A tryptophan on a loop marked the binding site of the target, a GrpB family protein from Bacillota, and offered a broad aromatic surface among many charged side chains. The binder was a helical miniprotein of 66 residues. Nothing was tested at the bench: all structures and effects on binding were computed.

Target sequence: MLGLKRGIVALYDHEISWEENAALTMEKLQKIFGAAAKDMQHVGSTSIVRIKAKPIIDIAVAVNSFADVYPLIPLLEAEGIRHGPENDQPWQVFFFCGNDREDTRTHHIHVVKTDSREWRDYINFRDYLNACPEAAGEYETVKRQLGQKYQNDRLAYTEGKDAFVKKVLLDALAWRN

Starting binder sequence: QKVFTPEEEKRLRKELYKKAYRLLEEMFRRSLAAAGSSSEEDVQSSLAMADMSDPEDLVDELLREQ

Here is the predicted structure of the unmutated complex.
């Protein structure tokens, strides 16, 4: 299963088709970004094999400057990869894929700076949780408990999840060293 | 329940994205301050890791509350 209608929360077991789709999507992105992309990787929950995830693929793209990205927007949009400026931040330029008729999202694309804290955290989070089944199990349990406790309070859910994510990122840093 | 035209919903969503990020930032600042940390880099890190799923869901929640 790939894609989720806006406003729907559904979790699926890991599917190898997510990794296959991410690889094809990154090939398309590489052709458009060219030398501007210093690295790009499948990140987020769909890249962690032992946890359930929303069926929306996260890809991170590392660039030296966002000035190299903005001229690419028309080319990206011609390939169905749309700029989501409402999610742009000082640290990211955001793109998404989806189907407007079905109001679905299939991909989130996070363009961040090379060697940034954000890039490191995306990679370390994925790699640690794939290497440590107990940590992945704890993360999934915490998300389930928070989702149950805060069904109608996204802020409280996010606050509780962030506390655990920070613990994971510290453990991942120690593990990688 | 209120019903919006497509144009009204589009304008409302733009404002709700601004509101969602403001609420997340305020929440992270309070949470980090209580834990003894308050750098803008720590707030930015929390936003980056939340961005894999959470601002979009918050906007949809806020829209339903209109």
């Amino acid at each position: 299963m790939l894609g989720l209608k806006r406003g729907i929360v559904a979790l699926y077991d890991h599917e190898i088709s997510w990794e296959e789709n991410a690889a094809l999507t990154m090939e398309k992105l590489q052709k458009i970004f060219g030398a501007a992309a210093k690295d790009m990787q499948h990140v987020g929950s769909t890249s962690i094999v032992r946890i359930k995830a929303k069926p929306i693929i996260d890809i991170a793209v590392a660039v030296n400057s966002f000035a190299d990205v903005y001229p690419l927007i028309p080319l990206l949009e011609a390939e169905g990869i749309r700029h989501g400026p409402e999610n742009d931040q000082p640290w990211q330029v955001f793109f998404f894929c989806g189907n407007d008729r079905e109001d679905t999202r299939t991909h989130h694309i996070h363009v961040v700076k090379t060697d940034s804290r954000e890039w490191r955290d995306y990679i370390n989070f994925r790699d640690y949780l794939n290497a440590c089944p107990e940590a992945a199990g704890e993360y999934e349990t915490v998300k389930r408990q928070l989702g149950q406790k805060y069904q109608n309070d996204r802020l409280a859910y996010t606050e509780g999840k962030d506390a655990f994510v920070k613990k994971v990122l510290l453990d991942a840093l120690a593990w990688r060293n | 329940q209120k019903v919006f035209t497509p144009e009204e919903e589009k304008r409302l969503r733009k404002e709700l994205y601004k509101k969602a990020y403001r609420l997340l930032e305020e929440m992270f600042r309070r949470s980090l301050a209580a834990a003894g940390s308050s750098s803008e880099e720590d707030v930015q890190s929390s936003l980056a890791m939340a961005d894999m799923s959470d601002p979009e869901d918050l906007v949809d929640e806020l829209l339903r509350e209109q």

The binder's first helix laid Leu23, Leu24 and Met27 against target Leu155. Its second covered the tryptophan, target Trp91, and its third presented acidic side chains to target Arg6, Lys54, Arg105, Arg154 and Lys161. All mutations were in the binder.

The first mutant, with arginine in place of Ser31 and histidine in place of Ser46, was predicted to improve binding and became the current lead. Arg31 kept serine's contact with target Glu159 and reached target Asp162 to form a salt bridge. His46 retained a hydrogen bond to that aspartate and packed against it, while trading a hydrogen bond to target Lys166 for packing. Fuller engagement of this acidic patch probably helped, although neither mutation could be credited alone.

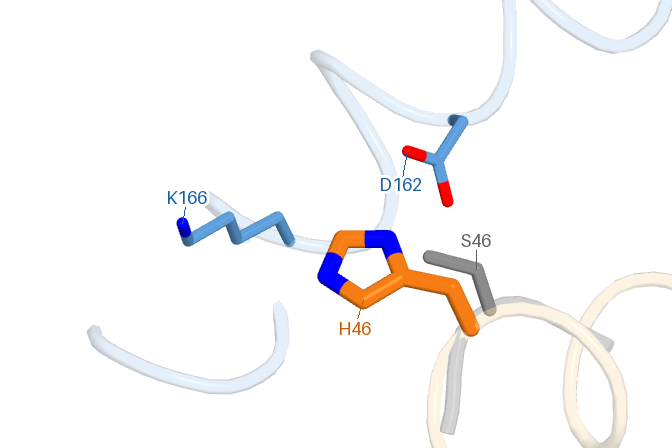
Histidine in place of Ser46 beside target Asp162 and Lys166, with the old side chain gray, the new one orange and target residues blue. Here and below, any dashes link polar atoms that lie close in one sampled model; the description keeps to bonds found in a majority of the models.

Tyrosine in place of Glu61, with asparagine in place of Arg64, was far inferior to the current lead by the score. Glu61 had hydrogen-bonded to the backbone of target Asp153 and Arg154, whereas tyrosine bonded to that of target Asn152. Position 64 only grazed the target in either form, making the lost backbone bonds the likelier cause.

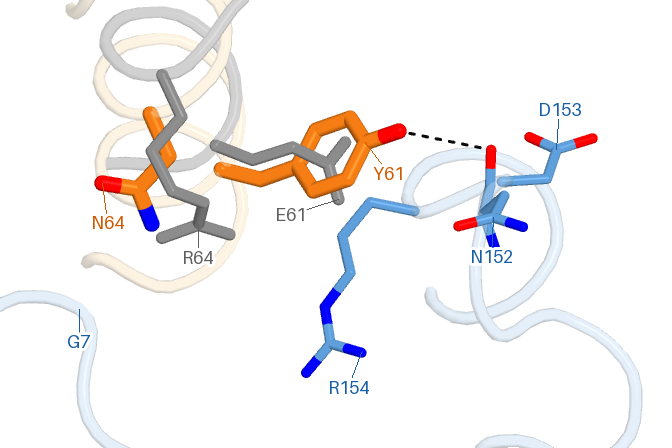
Tyrosine in place of Glu61 and asparagine in place of Arg64, with target Gly7, Asn152, Asp153 and Arg154.

Alanine in place of Met27 and glutamine in place of Met52 were predicted to impair binding severely. Met27 had rested on target Leu155, Thr158 and Glu159, and Met52 on target Gly44, Asp58 and Tyr122. The mutant could not be placed reliably, so a loss of nonpolar packing remained conjecture.

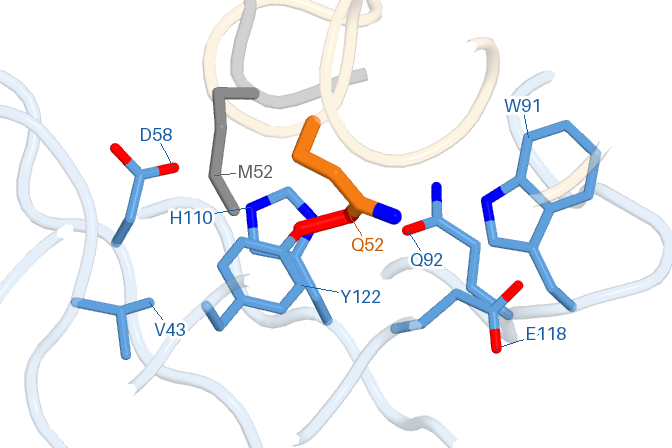
Glutamine in place of Met52, with target Asp58, Trp91, His110 and Tyr122.

A mutant bearing isoleucine in place of Leu23 and arginine in place of Glu61 was also markedly inferior by the score. Ile23 still touched target Leu155, although binder Leu24 no longer did. Arg61 gave up glutamate's backbone hydrogen bonds and brought positive charge against target Arg154, both plausible penalties.

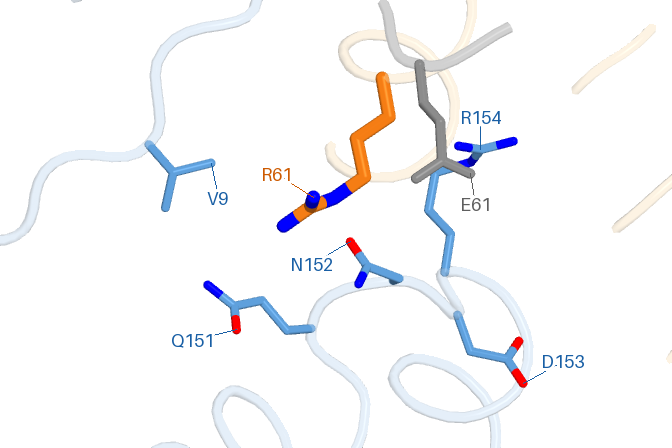
Arginine in place of Glu61, near target Asn152, Asp153 and Arg154.

Tyrosine in place of Phe28, together with asparagine in place of Arg31, was predicted to impair binding. Either aromatic ring lay against target Asp162. Asn31 hydrogen-bonded to target Glu159, which apparently did not make up for arginine's lost salt bridge.

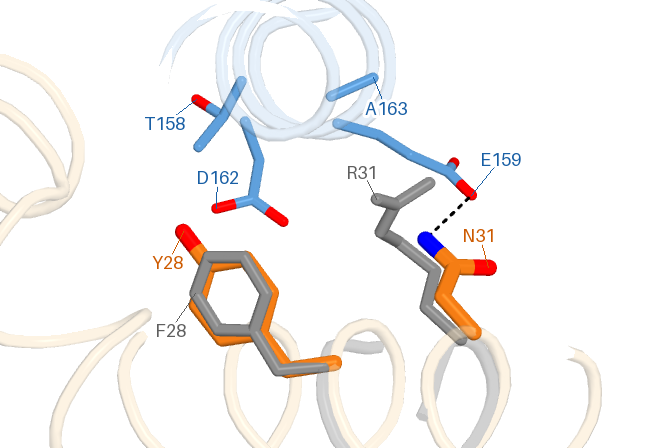
Asparagine in place of Arg31 and tyrosine in place of Phe28, with target Thr158, Glu159 and Asp162.

With valine in place of Arg31 and glutamine in place of Asp54, the design was far inferior by the score. Valine could not bridge to target Asp162. Binder Asp54 had made a hydrogen bond to target Thr158 and a salt bridge to target Lys161, but glutamine scarcely reached either. Removing charge pairs from two helices at once may have explained the size of the drop.

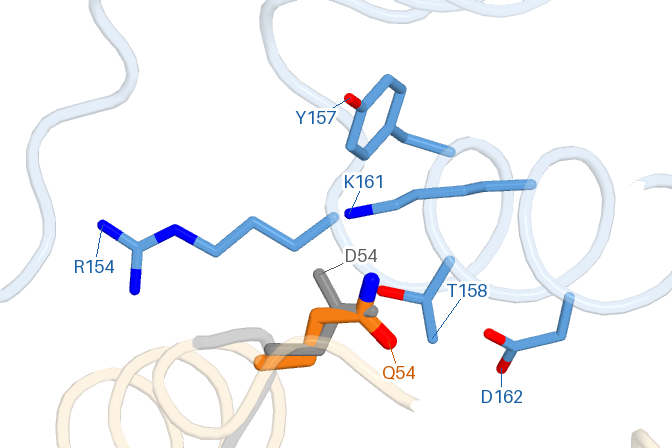
Glutamine in place of Asp54, with target Arg154, Tyr157, Thr158 and Lys161.

Histidine in place of Ser45 and leucine in place of Pro55 gave a mutant that was superior by the score, and both were carried forward in the current lead. Ser45 had touched target Arg117 and hydrogen-bonded to target Asp121. Histidine kept these contacts, added a hydrogen bond to target Glu118 and packed against both acids. Leu55 merely brushed target Asn87, so the contacts pointed to histidine, although removing proline could also have adjusted the third helix.

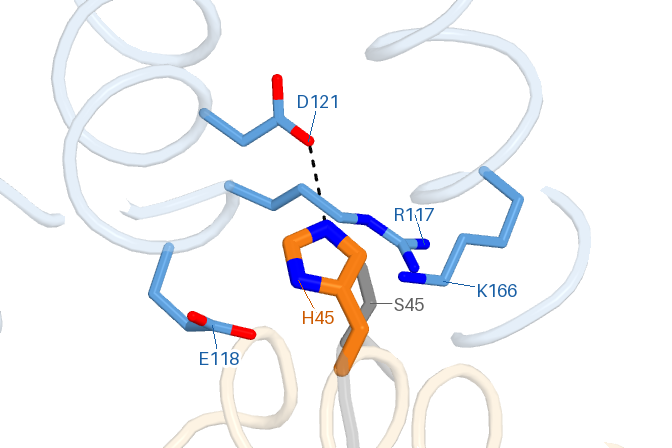
Histidine in place of Ser45, with target Arg117, Glu118 and Asp121.

Glutamate in place of Ala35 and arginine in place of Glu65 left predicted binding essentially unchanged, and neither was kept. Both positions had lacked a lasting contact. Glu35 now formed a salt bridge with target Lys166, and Arg65 bonded to the backbone of target Asn152. Such peripheral polar contacts may barely repay the cost of displacing water.

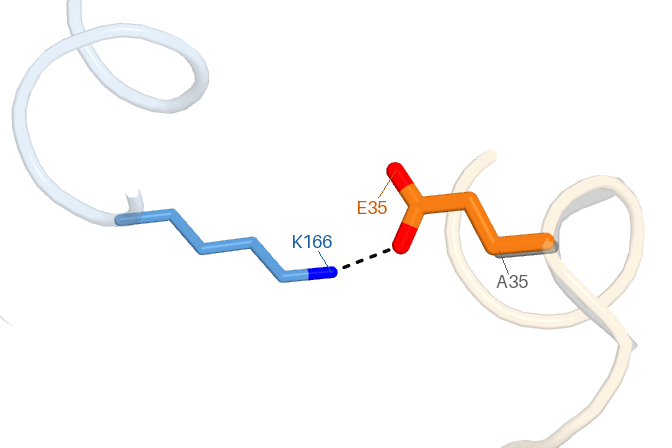
Glutamate in place of Ala35, beside target Lys166.

Alanine in place of Met27, this time with glutamine in place of Glu61, was level with the current lead by the score and was not adopted. Ala27 touched only target Glu159, while Gln61 preserved the hydrogen bond to the backbone of target Arg154. Position 61 thus seemed to need that bond more than a charge. The tolerance of Ala27 also cast suspicion on Gln52 in the earlier pairing, though the background had since changed.

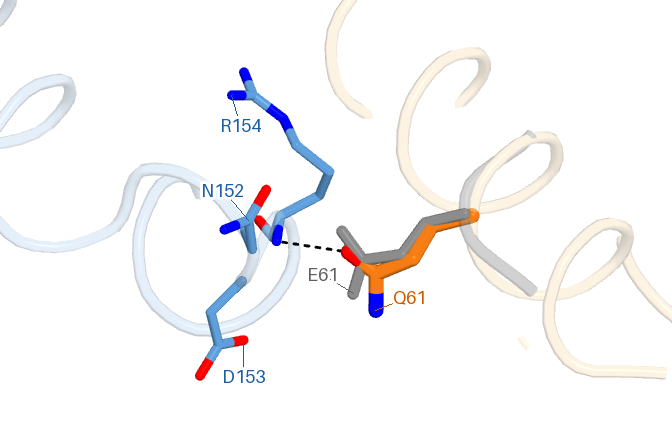
Glutamine in place of Glu61, with target Asn152, Asp153 and Arg154.

Glutamine in place of Asp42 and glutamate in place of Leu55 were predicted to impair binding greatly. Asp42 had formed a salt bridge with target Arg117, and Glu55 added charge to an already acidic helix. Either could have mattered, but no dependable model of the complex emerged.

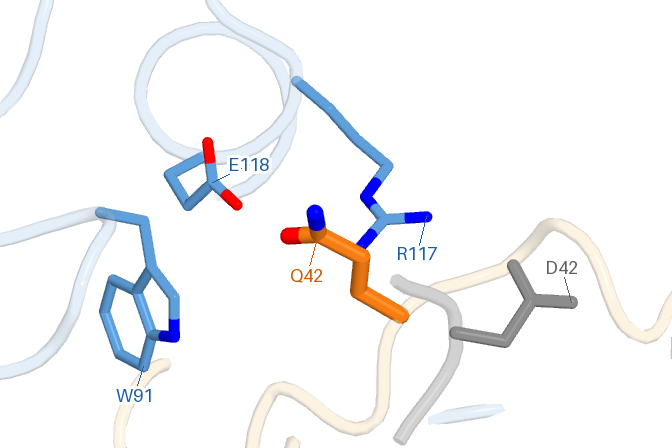
Glutamine in place of Asp42, with target Trp91, Arg117 and Glu118.

The mutant with asparagine in place of Arg13 and phenylalanine in place of Tyr21 was inferior by the score. Asn13 relieved a close approach of like charges at target Arg6 but lost the packing there. Phe21 still lay on target Asn87 and Gln89, yet lacked the hydroxyl to hydrogen-bond with the former, a possible source of the decline.

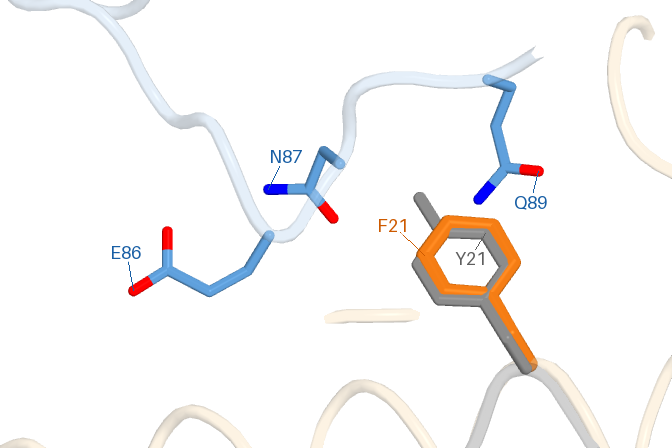
Phenylalanine in place of Tyr21, with target Glu86, Asn87 and Gln89.

Glutamine in place of Met49, combined with glutamate in place of Leu58, was predicted to impair binding sharply. Met49 had fitted among target Glu118, Asp121, Tyr122 and Leu169, of which glutamine retained only the leucine. Binder position 58 shifted from target Arg154 to target Leu155. Both mutations put polar groups where nonpolar packing was probably preferred.

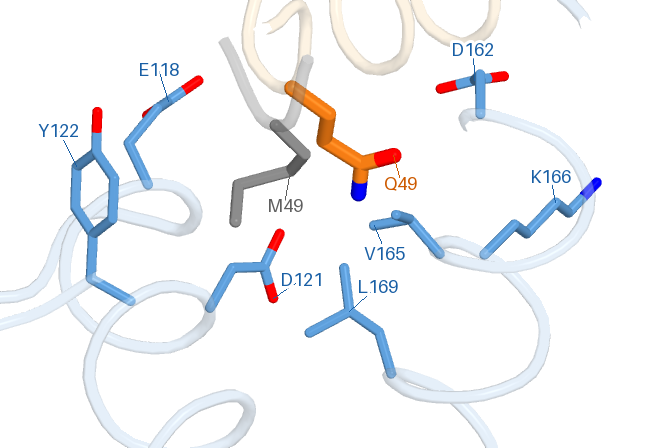
Glutamine in place of Met49, with target Glu118, Asp121, Tyr122 and Leu169.

Tryptophan in place of Tyr21 and isoleucine in place of Leu58 made little difference by the score and were not retained. Trp21 kept a hydrogen bond to target Asn87 and extended to target Trp91, while Ile58 touched both target Arg154 and Leu155. Losses elsewhere, including the bond from binder His45 to target Glu118, may have offset these additions.

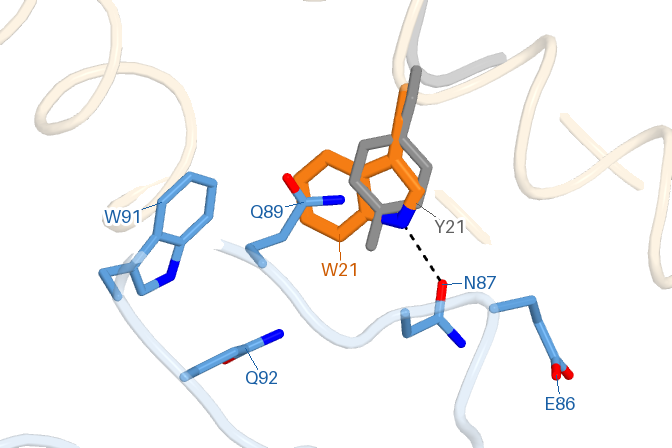
Tryptophan in place of Tyr21, with target Asn87, Gln89 and Trp91.

Tryptophan in place of Arg13, with aspartate in place of Leu58, was far inferior by the score. The original side chains had packed against target Arg6 and Arg154, respectively. The mutant's position on the target was too uncertain to interpret, although the result echoed that of the previous acid at binder position 58.

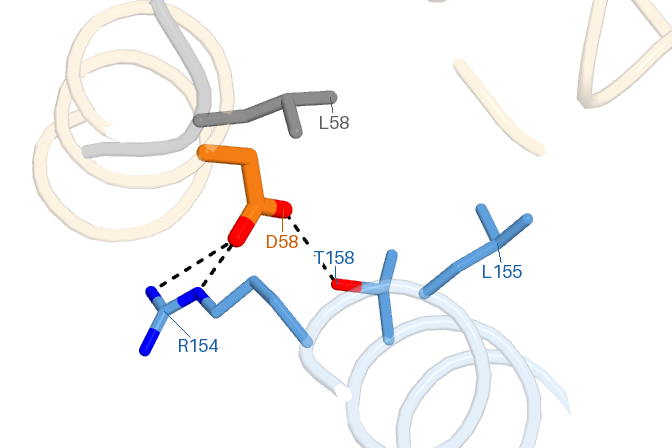
Aspartate in place of Leu58, with target Arg154, Leu155 and Thr158.

Arginine in place of Tyr17 and glutamate in place of Met27 were predicted to impair binding strongly. Where tyrosine had packed against target Glu86 and Asn87, Arg17 gained a salt bridge to the glutamate but approached target Arg6 and Arg105. Glu27 lost methionine's contact with target Thr158 and sat beside target Glu159. Repulsion at either position may have outweighed the new bridge.

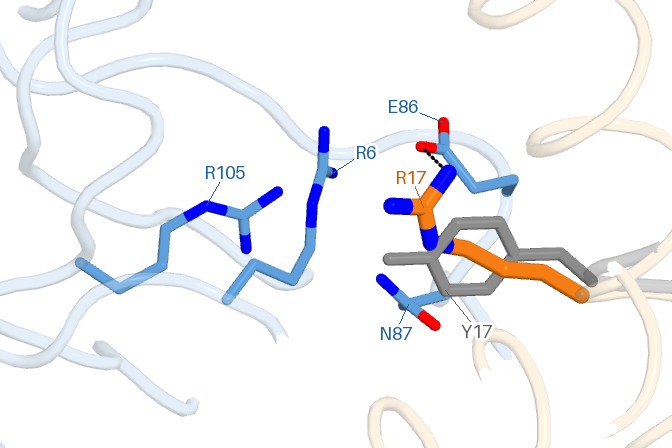
Arginine in place of Tyr17, with target Arg6, Glu86, Asn87 and Arg105.

Methionine in place of Gln44 and serine in place of Asp60 had no appreciable effect on predicted binding, and the current lead stood. Met44 stayed against target Trp91 without glutamine's hydrogen bond, and Ser60 lost the bond to the backbone of target Gly7. Neither bond appeared essential, though new ones elsewhere may have compensated.

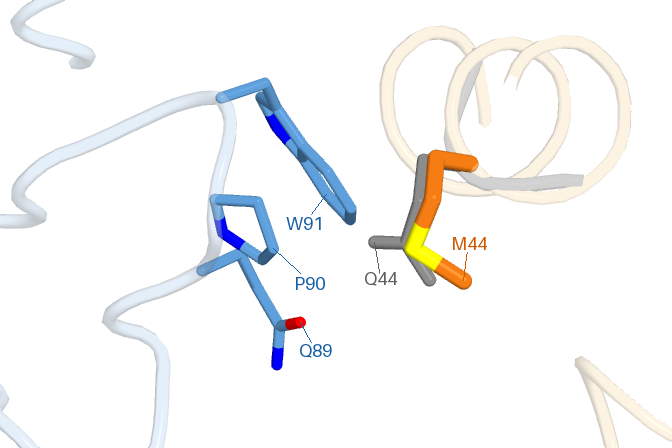
Methionine in place of Gln44, with target Gln89, Pro90 and Trp91.

Tyrosine in place of Arg31 and serine in place of Met52 yielded a mutant that was inferior by the score. Tyr31 made no persistent contact, forfeiting the bridge to target Asp162. Ser52 still touched target Phe94 and His108 but no longer target Asn87, and presumably filled the space less well than methionine.

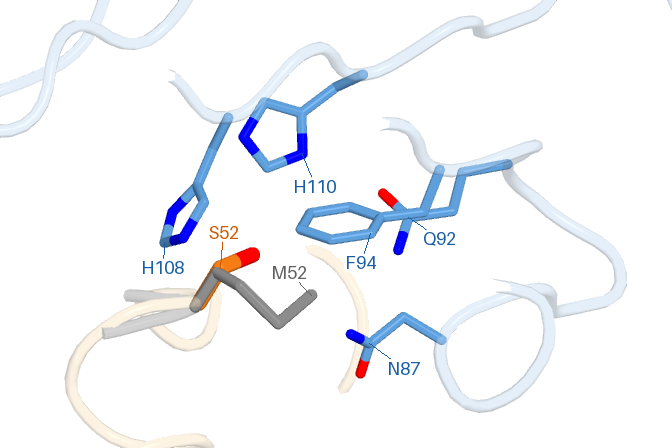
Serine in place of Met52, with target Asn87, Phe94 and His108.

The best design overall carried Arg31, His45, His46 and Leu55. It was far superior to the starting binder by the score, and its interface was modelled with confidence.

Final binder sequence: QKVFTPEEEKRLRKELYKKAYRLLEEMFRRRLAAAGSSSEEDVQHHLAMADMSDLEDLVDELLREQ

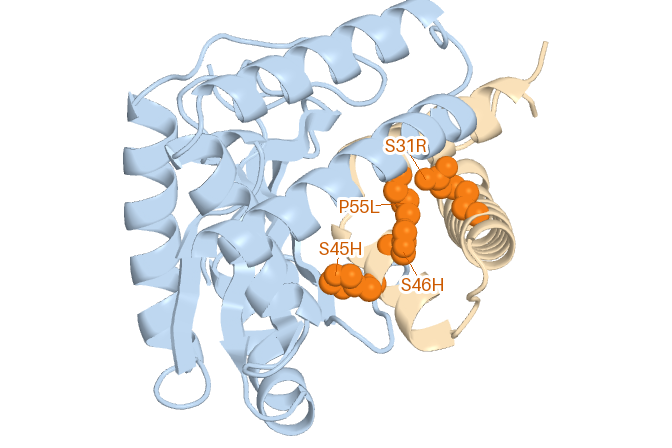
The whole final complex, with the target pale blue, the binder pale orange and side chains that differ from the start as orange spheres.

Because mutations came in pairs, preferences at single positions remained inferences. The predictions favored a binder that met target Asp162 with arginine at position 31 and histidine at 46, and target Glu118 and Asp121 with histidine at 45. They favored acids at binder positions 42 and 54, facing target Arg117 and Lys161, along with methionines at 49 and 52 and an aliphatic side chain at 58. Binder position 21 was best served by an aromatic ring able to hydrogen-bond to target Asn87, and position 61 by glutamate or glutamine reaching the backbone of target Arg154. Target Trp91 accepted either glutamine or methionine at binder position 44. The changes the predictions disfavored in the binder were removal of its established salt bridges, polar replacements at 49 or 52, acids at 58, tyrosine or arginine at 61, and new charges at 17 or 27 beside like charges on the target.